Q: The target is a bacterial core-binding (CB) domain-containing protein: MESGNATIEPKPQKLLDRVRSAIRLRHYSPRTEEAYVGWIRRFVFFHHKRHPTEMGDAEVRQFLSDLAEKQSVSASTQNQALNALVFLYREVLQLPLGKMEPFVRAKRPKNLPLC

The starting antibody Fv, numbered sequentially along each chain, is: VH: DVQLQESGPSLVKPSQTLSLTCSVTGDSITSNLWSWIRKFPGNRLEYMGYVHSDGNTHYNPSLKSRISITRDTSKNQYYLDLNSVTTEDTATYYCANRLPYYWGQGTLVTVSA VL: DIVLTQSPATLSVTPGNSVSLSCRASQSVYDDLHWYQQKSHESPRLLIKYEDERASGIPSRFSGSGSGTDFTLSINSVETEDFGMYFCQQYYNGQFTFGGGTKLEIK

Backbone model:
């Protein structure tokens, strides 16, 4: 394909097609499909198109913390991203994430922080 | 910088349990997936199974009733036990990380009376 | 189960010539197909990951291509150090399997 351009769609698109197939096999809604694909795409691009099988808990935690700190997403939105990534690793890749602790939560409570 | 080193007996009698150790340096046993892979005479490779960072295991179905992969996080080691071996289990055994970028040196285990 | 079929089983080549090694999957594995080299008395070495990405330190004479079920490893201008076994490997859907291998040997 085009040389020297690492942003070409083939690699991320093949992963995303695999994700869509897994979602459809489980009869999730089209809205869920687009949300999960969107979050997985953003996660991959956040880590410079590294393949998710080369990444793990630390990379997921870093992405979720960035959503909270730099992008100021709601707790609901951050949880949606987490759910999409848990689905990716457990259901698509069958390389489940370990414990997801700790990461920066989108909405910081006034009482004790999570840690 | 990650290094893996297999150790264990080079000769095992039929019906016994083949037991191997993989010593890992340069990475924590709890931060990755760690696997066993073997190479038969005739150059066929077989993925045997792995242990996840949380201790869960996944085994090749062809070995499911005979294989056990365990670990000792205090020693940063993980182990292969293969029960009821036959001469068909003669192979070079490798430890490796989950997408094997890092492979051990390999250890030949011969199953012979 | 996903079966990877490599052909040819043995490939004889004069150094300096180019070769292509085939790996066929029994069902689509998308780009989750990887190539390893194993020289005599050495551990396997990752050459190509995800169909067409060279692993770190791999010479540019190695390249990969594919179409979800049909994959090719190409070696341009084979060098004497390239002789040995070549394996394809996939882990689509959590199933880790290897192809049967291709032996690349001198003439």
């Amino acid at each position: 394909m085009e040389s020297g351009n690492a942003t070409i769609e083939p690699k991320p698109q093949k992963l995303l097609d695999r994700v869509r197939s897994a979602i459809r096999l489980r009869h999730y809604s089209p809205r869920t499909e687009e949300a999960y694909v969107g979050w997985i795409r953003r996660f991959v691009f956040f880590h410079h198109k590294r393949h998710p099988t080369e990444m793990g808990d630390a990379e997921v935690r870093q992405f979720l913390s960035d959503l909270a700190e730099k992008q100021s997403v709601s707790a609901s939105t951050q949880n949606q991203a987490l759910n999409a990534l848990v689905f990716l690793y457990r259901e698509v890749l069958q390389l489940p994430l370990g414990k997801m602790e700790p990461f920066v939560r989108a909405k910081r409570p006034k009482n004790l922080p999570l840690c | 910088d990650v290094q893996l080193q297999e150790s264990g007996p080079s000769l095992v009698k039929p019906s016994q349990t083949l037991s191997l150790t993989c010593s890992v340096t340069g990475d924590s046993i709890t931060s990755n997936l760690w696997s066993w892979i073997r190479k038969f005479p005739g150059n066929r490779l077989e993925y045997m199974g792995y242990v996840h960072s949380d201790g869960n295991t996944h085994y090749n179905p062809s070995l499911k009733s005979r294989i056990s992969i365990t670990r000792d996080t205090s020693k940063n080691q993980y182990y292969l036990d293969l029960n009821s071996v036959t001469t068909e289990d003669t192979a070079t055994y490798y430890c490796a990380n989950r997408l094997p970028y890092y492979w051990g040196q390999g250890t030949l285990v011969t199953v012979s009376a | 189960d996903i079966v990877l079929t490599q052909s040819p089983a043995t490939l004889s080549v004069t150094p300096g010539n180019s070769v292509s090694l085939s790996c066929r999957a029994s069902q689509s594995v998308y780009d989750d197909l990887h190539w390893y080299q194993q020289k005599s008395h050495e551990s396997p070495r990752l050459l190509i990951k995800y169909e067409d990405e060279r692993a770190s330190g791999i010479p540019s004479r190695f390249s990969g291509s594919g179409s979800g079920t049909d994959f090719t490893l190409s070696i341009n201008s084979v060098e004497t150090e390239d002789f040995g076994m070549y394996f394809c490997q996939q882990y689509y859907n959590g199933q880790f399997t290897f192809g049967g291998g291709t032996k690349l040997e001198i003439k």

A: All structures and binding outcomes here are computed, with no measurements behind them.

Q: The first round pairs heavy-chain S53L with light-chain D31N. S53 has no steady contact, while D31 salt-bridges target K11 and rests against K14. Harmful or helpful?

A: Harmful, by prediction. No reliable pose emerges. Losing an acid beside two lysines may matter, though leucine could share the blame.

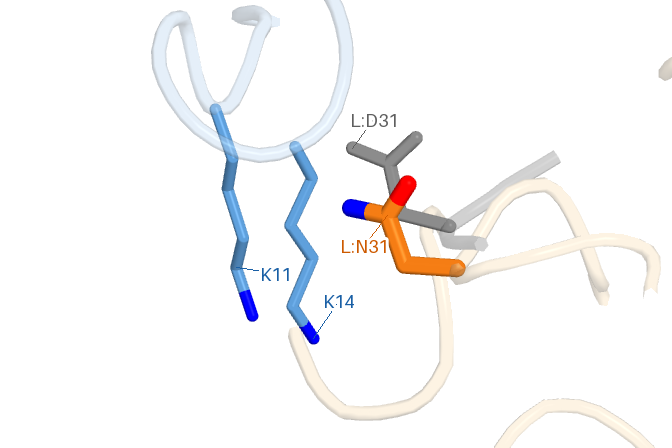
Light-chain D31N near target K11 and K14, with the old side chain gray, the new one orange and target residues blue. Only one of the repeated predictions is pictured each time, with dashes for its possible hydrogen bonds; only those that persist from model to model count as bonds in the text.

Q: Light-chain D32 salt-bridges target R18. Should D32E be avoided?

A: No, it boosts predicted binding and becomes the parent sequence. Glutamate keeps the bridge and adds a hydrogen bond to target H51, probably thanks to its longer reach.

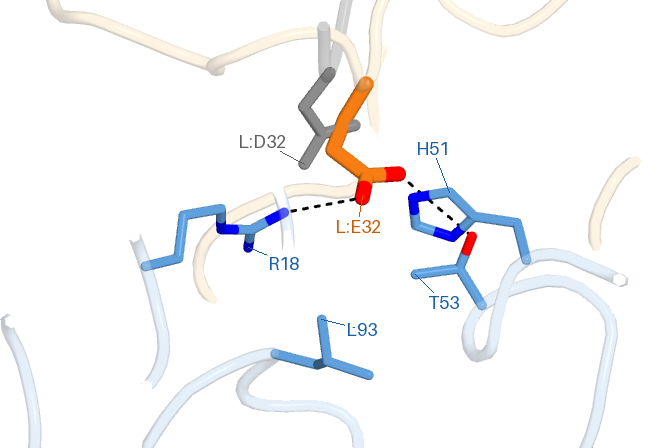
Light-chain D32E with target R18 and H51.

Q: Heavy-chain R98 hydrogen-bonds to the backbone of target T53 and M55, and light-chain E32 holds R18 and H51. Does R98V with E32Y at least match the parent sequence?

A: No, it is predicted to fall far short, with no dependable pose. Valine's side chain cannot hydrogen-bond and tyrosine lacks the charge, so either could be responsible.

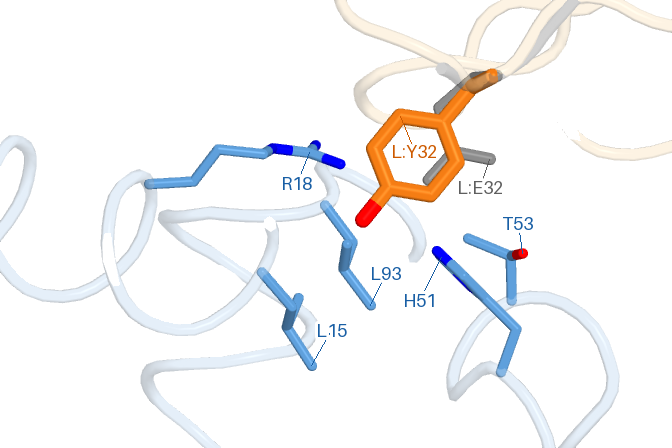
Light-chain E32Y, overlaid on the earlier pose, near target R18 and H51.

Q: Light-chain Y92 lies against target R18. What's the binding outcome of Y92E?

A: A large predicted reduction, leaving the pose uncertain. An acid might seem to suit arginine, but the ring's broad surface apparently serves better here.

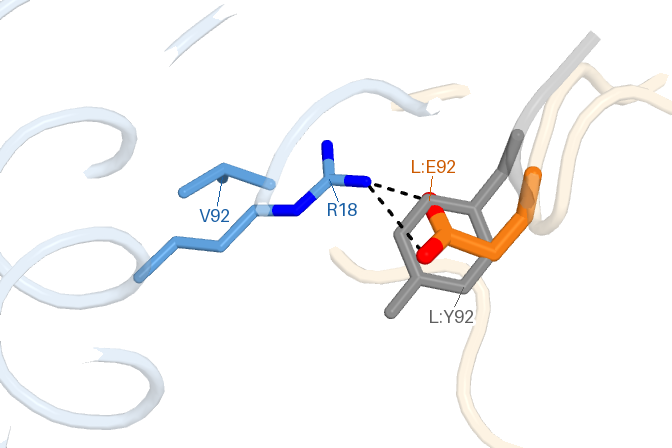
Light-chain Y92E with target R18 and V92.

Q: Assess whether heavy-chain R98L with light-chain E32L damages binding. They replace the residues bonding to target T53 and M55, and to R18 and H51.

A: It does; predicted binding suffers, and the model settles on no pose. Leucine offers bulk but presumably cannot replace either residue's polar bonds.

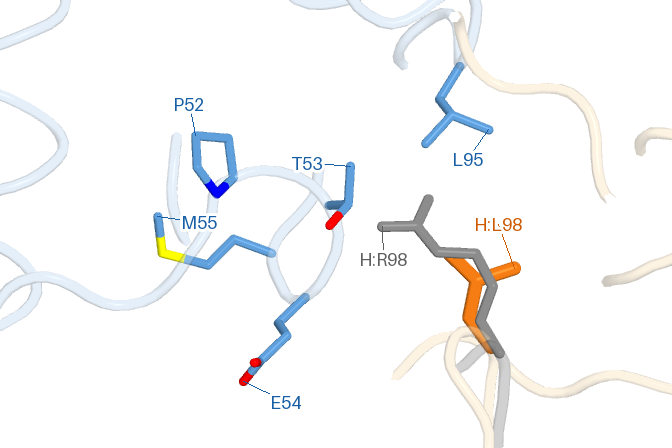
Heavy-chain R98L, overlaid on the earlier pose, near target T53 and M55.

Q: Heavy-chain Y50 grazes target L95, and light-chain D52 salt-bridges K11. Are Y50I and D52R together harmful or helpful?

A: Harmful, the predictions say, with no trustworthy pose. Arginine may repel target K11, although the smaller isoleucine could also contribute.

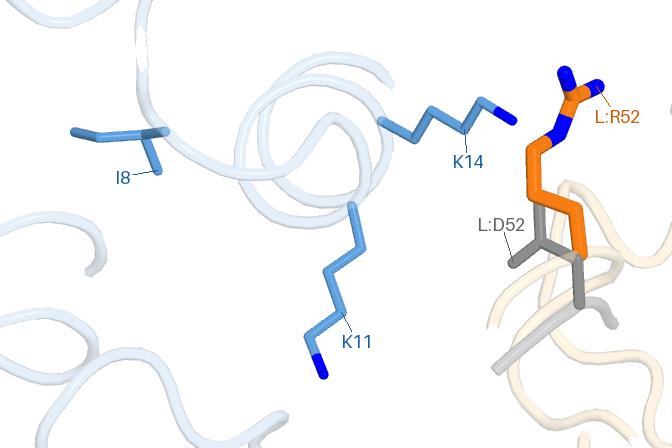
Light-chain D52R near target K11 and K14.

Q: Heavy-chain S53 only brushes target D57, A58 and R61. Heavy-chain D54 sits near the like-charged D57, touches G98 and bonds to K99's backbone. Should S53T with D54S be avoided?

A: Yes, modelled binding drops. Threonine hydrogen-bonds to target D57, while serine keeps the G98 contact but loses the K99 bond. With a repulsion also gone, the contacts don't readily explain the decline.

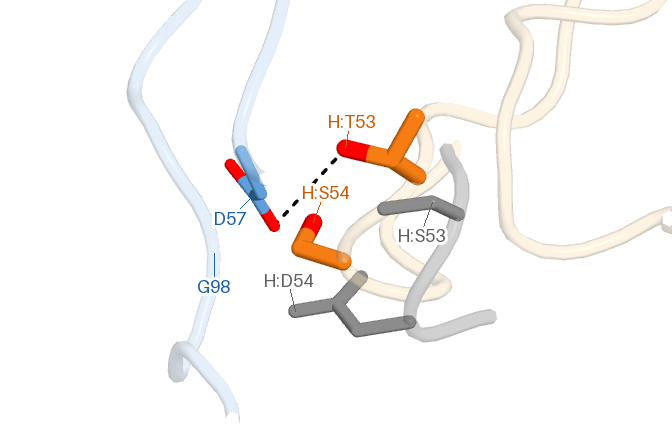
Heavy-chain S53T and D54S near target D57 and G98, with the old binder overlaid on the new pose.

Q: Heavy-chain H52 bonds to target D57 and P96's backbone and touches L97. Light-chain Y91 bonds to T53 and contacts L95. Does H52N with Y91L hold its own against the parent sequence?

A: Yes, it is predicted to surpass it by far, and becomes the new parent sequence. Asparagine rests on target D57 and bonds to L97's backbone, while leucine just leans on T53. Heavy-chain S53 and D54 gain backbone hydrogen bonds with D57, though D54 releases G98 and K99, and light-chain Y92 leaves R18. CDR-H2 may be seated better, but neither mutation can be credited alone.

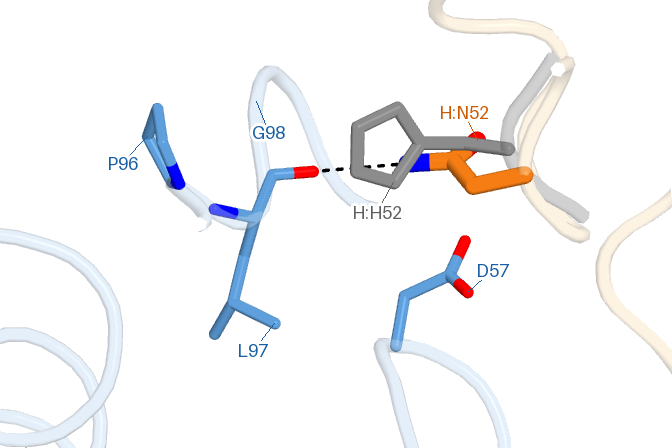
Heavy-chain H52N with target D57, P96 and L97.

Q: Light-chain E32 bridges to target R18 and touches H51; light-chain Y50 engages K11, H51, T53 and E54. What comes of E32Q with Y50K?

A: A steep reduction in predicted binding, without a credible pose. Glutamine forfeits the salt bridge, and lysine swaps a well-connected ring for a positive charge near target K11. Both plausibly hurt.

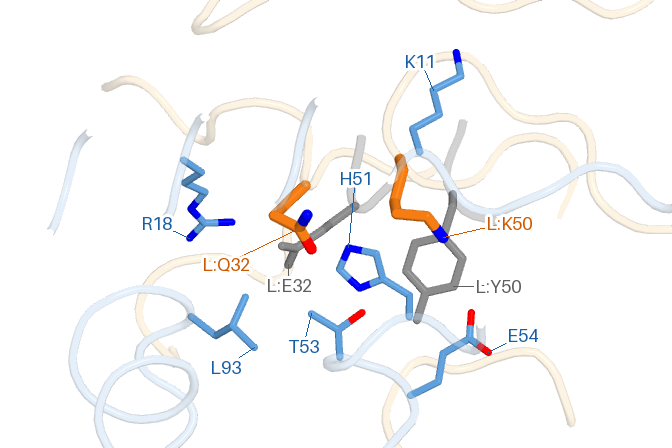
Light-chain E32Q and Y50K near target K11, R18, H51, T53 and E54.

Q: Heavy-chain I29 makes no lasting contact, and T30 skims target A58. Assess whether I29V with T30S damages binding.

A: It does; computed binding suffers. Neither new residue holds the target, yet heavy-chain N52 loses its bond to L97, and D54 loses contacts it had with M100 and E101. Trimming CDR-H1 may unsettle neighbouring CDR-H2.

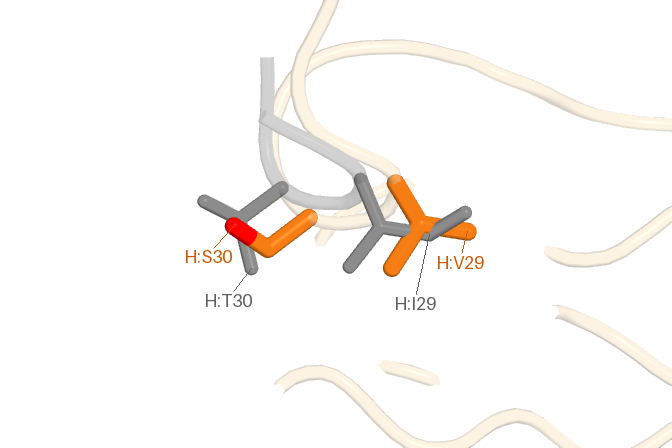
Heavy-chain I29V and T30S, with no target residue close enough to draw.

Q: Heavy-chain R98 still bonds to the backbone of target T53 and M55. Is R98T alone harmful or helpful?

A: Very harmful in the model, with no clear pose. This isolates the arginine: threonine, like valine and leucine, probably lacks the long hydrogen-bond donor needed to reach those carbonyls.

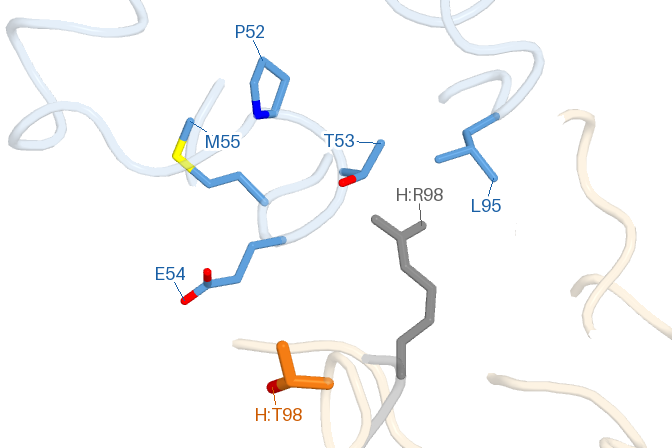
Heavy-chain R98T, overlaid on the earlier pose, near target T53 and M55.

Q: Heavy-chain D54 now salt-bridges target R61 and touches M100, but crowds the acidic D57 and E101. Heavy-chain L99 has no steady contact. Should D54S with L99P be avoided?

A: No, predicted binding rises, and this becomes the parent sequence. Serine gives up R61 but adds a hydrogen bond to D57 without the repulsion. Proline nestles against target T53 and E54. Heavy-chain Y101 bonds to E54, heavy-chain Y50 meets L95 and light-chain E32 bonds to H51, although light-chain L91 leaves T53. Since D54S lost alongside S53T earlier, its value may depend on context, or proline may supply the gain.

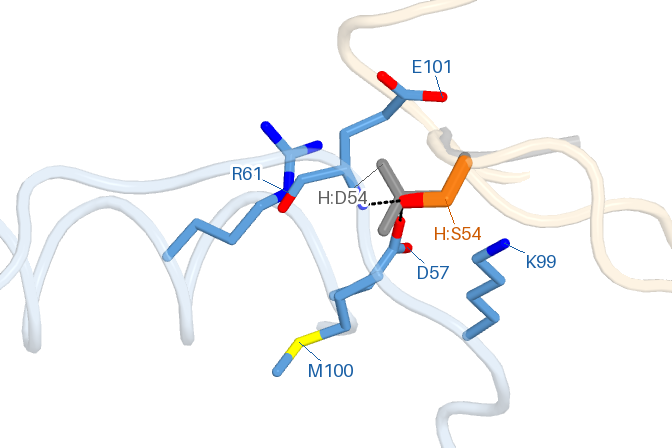
Heavy-chain D54S with target D57, R61, M100 and E101.

Q: Heavy-chain Y101 hydrogen-bonds to target E54, and light-chain E53 salt-bridges K11. Is Y101F with E53D at least as good as the parent sequence?

A: No, its predicted binding falls well short. Phenylalanine, lacking the hydroxyl, lets go of E54, and the shorter aspartate scarcely reaches K11. Heavy-chain R98 gains contact with E54 but nears the like-charged target R50, while heavy-chain N52 and S53 lose their holds. Either truncation could shift the fit.

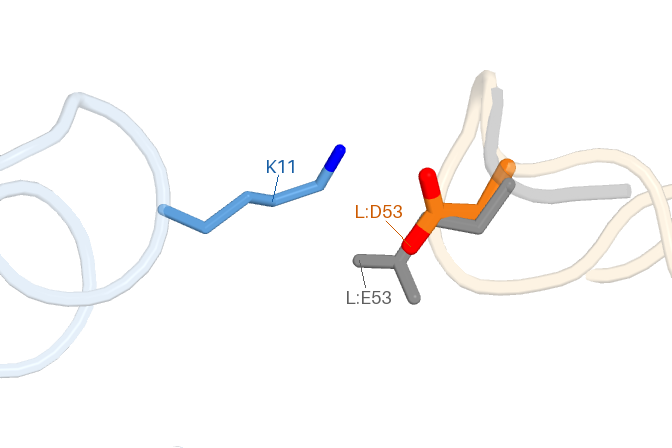
Light-chain E53D with target K11.

Q: Heavy-chain S53 has a backbone hydrogen bond with target D57, and light-chain E53 pairs with K11. What's the outcome of S53Y with E53V?

A: A large predicted reduction, and the pose is unresolved. Tyrosine may be too bulky there, and valine cannot form the salt bridge.

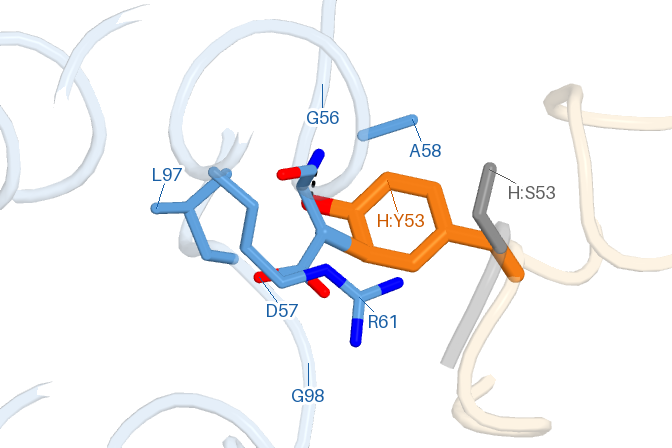
Heavy-chain S53Y near target D57, A58 and R61.

Q: Heavy-chain S54 bonds to target D57 and E101 and touches M100; light-chain D31 rests against K11 and K14. Assess whether S54T with D31R damages binding.

A: It does, badly, in the predictions. Threonine keeps D57 but loses M100 and E101, and arginine lands near the positive target R18. Despite some new contacts elsewhere, heavy-chain N56 releases L97 and G98, and light-chain E32 loses its H51 bond. Repulsion and the added methyl are both suspects.

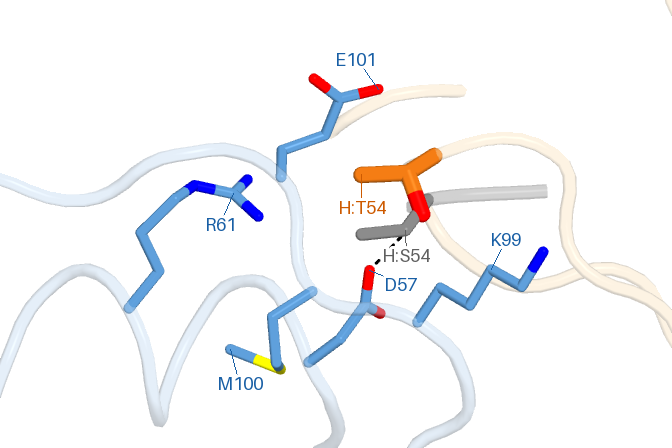
Heavy-chain S54T with target D57, M100 and E101.

Q: Light-chain Y30 lies on target R18, and N93 lightly touches L93 and Q94. Are Y30I and N93A together harmful or helpful?

A: Strongly harmful, as modelled, with no convincing pose. Losing a ring beside R18 echoes light-chain Y92E, though N93A may contribute.

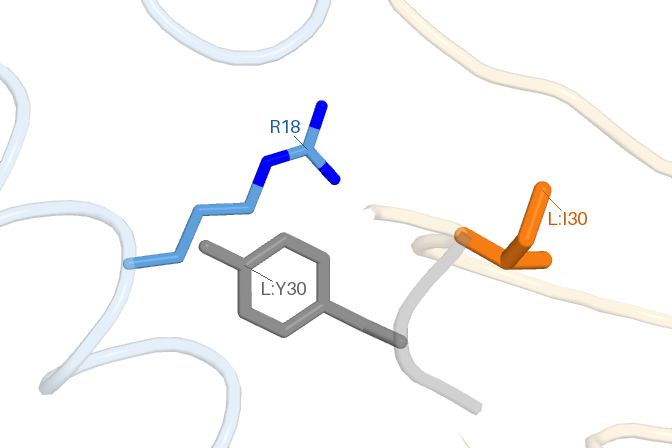
Light-chain Y30I, overlaid on the earlier pose, near target R18.

Q: Which design is best overall?

A: The one carrying heavy-chain H52N, D54S and L99P with light-chain D32E and Y91L. It is predicted to bind far better than the start, with a confidently modelled interface: VH: DVQLQESGPSLVKPSQTLSLTCSVTGDSITSNLWSWIRKFPGNRLEYMGYVNSSGNTHYNPSLKSRISITRDTSKNQYYLDLNSVTTEDTATYYCANRPPYYWGQGTLVTVSA VL: DIVLTQSPATLSVTPGNSVSLSCRASQSVYDELHWYQQKSHESPRLLIKYEDERASGIPSRFSGSGSGTDFTLSINSVETEDFGMYFCQQLYNGQFTFGGGTKLEIK

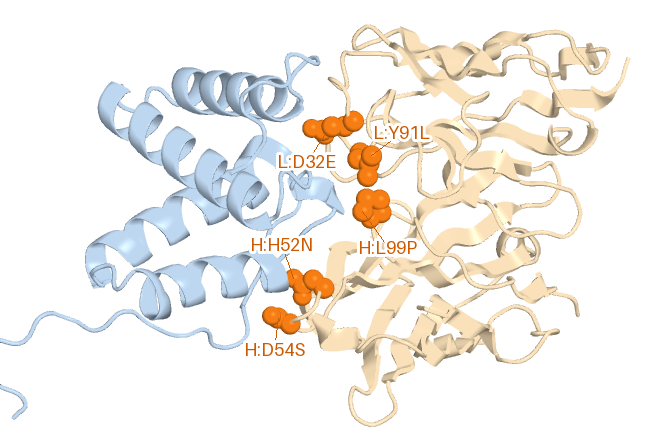
The final complex, with the target pale blue, the binder pale orange and side chains that differ from the start as orange spheres.

Q: What does this target want from a binder?

A: The predictions favor light-chain acids at 31, 32 and 51 to 53, facing target K11, K14 and R18, with glutamate at 32 also reaching H51. They favor tyrosines at light-chain 30 and 92 against R18, and at light-chain 50 against H51 and T53.

For the backbone of target T53 and M55, they favor heavy-chain R98, with heavy-chain P99 and Y101 and light-chain K49 around E54. Target D57 and the stretch from L97 to E101 appear to suit small, neutral, polar residues: heavy-chain N52, S53, S54 and N56.

They disfavor positive charges facing the target's basic patch, extra bulk at heavy-chain 53 and trimming CDR-H1, though those lessons come from paired mutations. The clearest warnings, from single mutations, are against replacing heavy-chain R98 or light-chain Y92.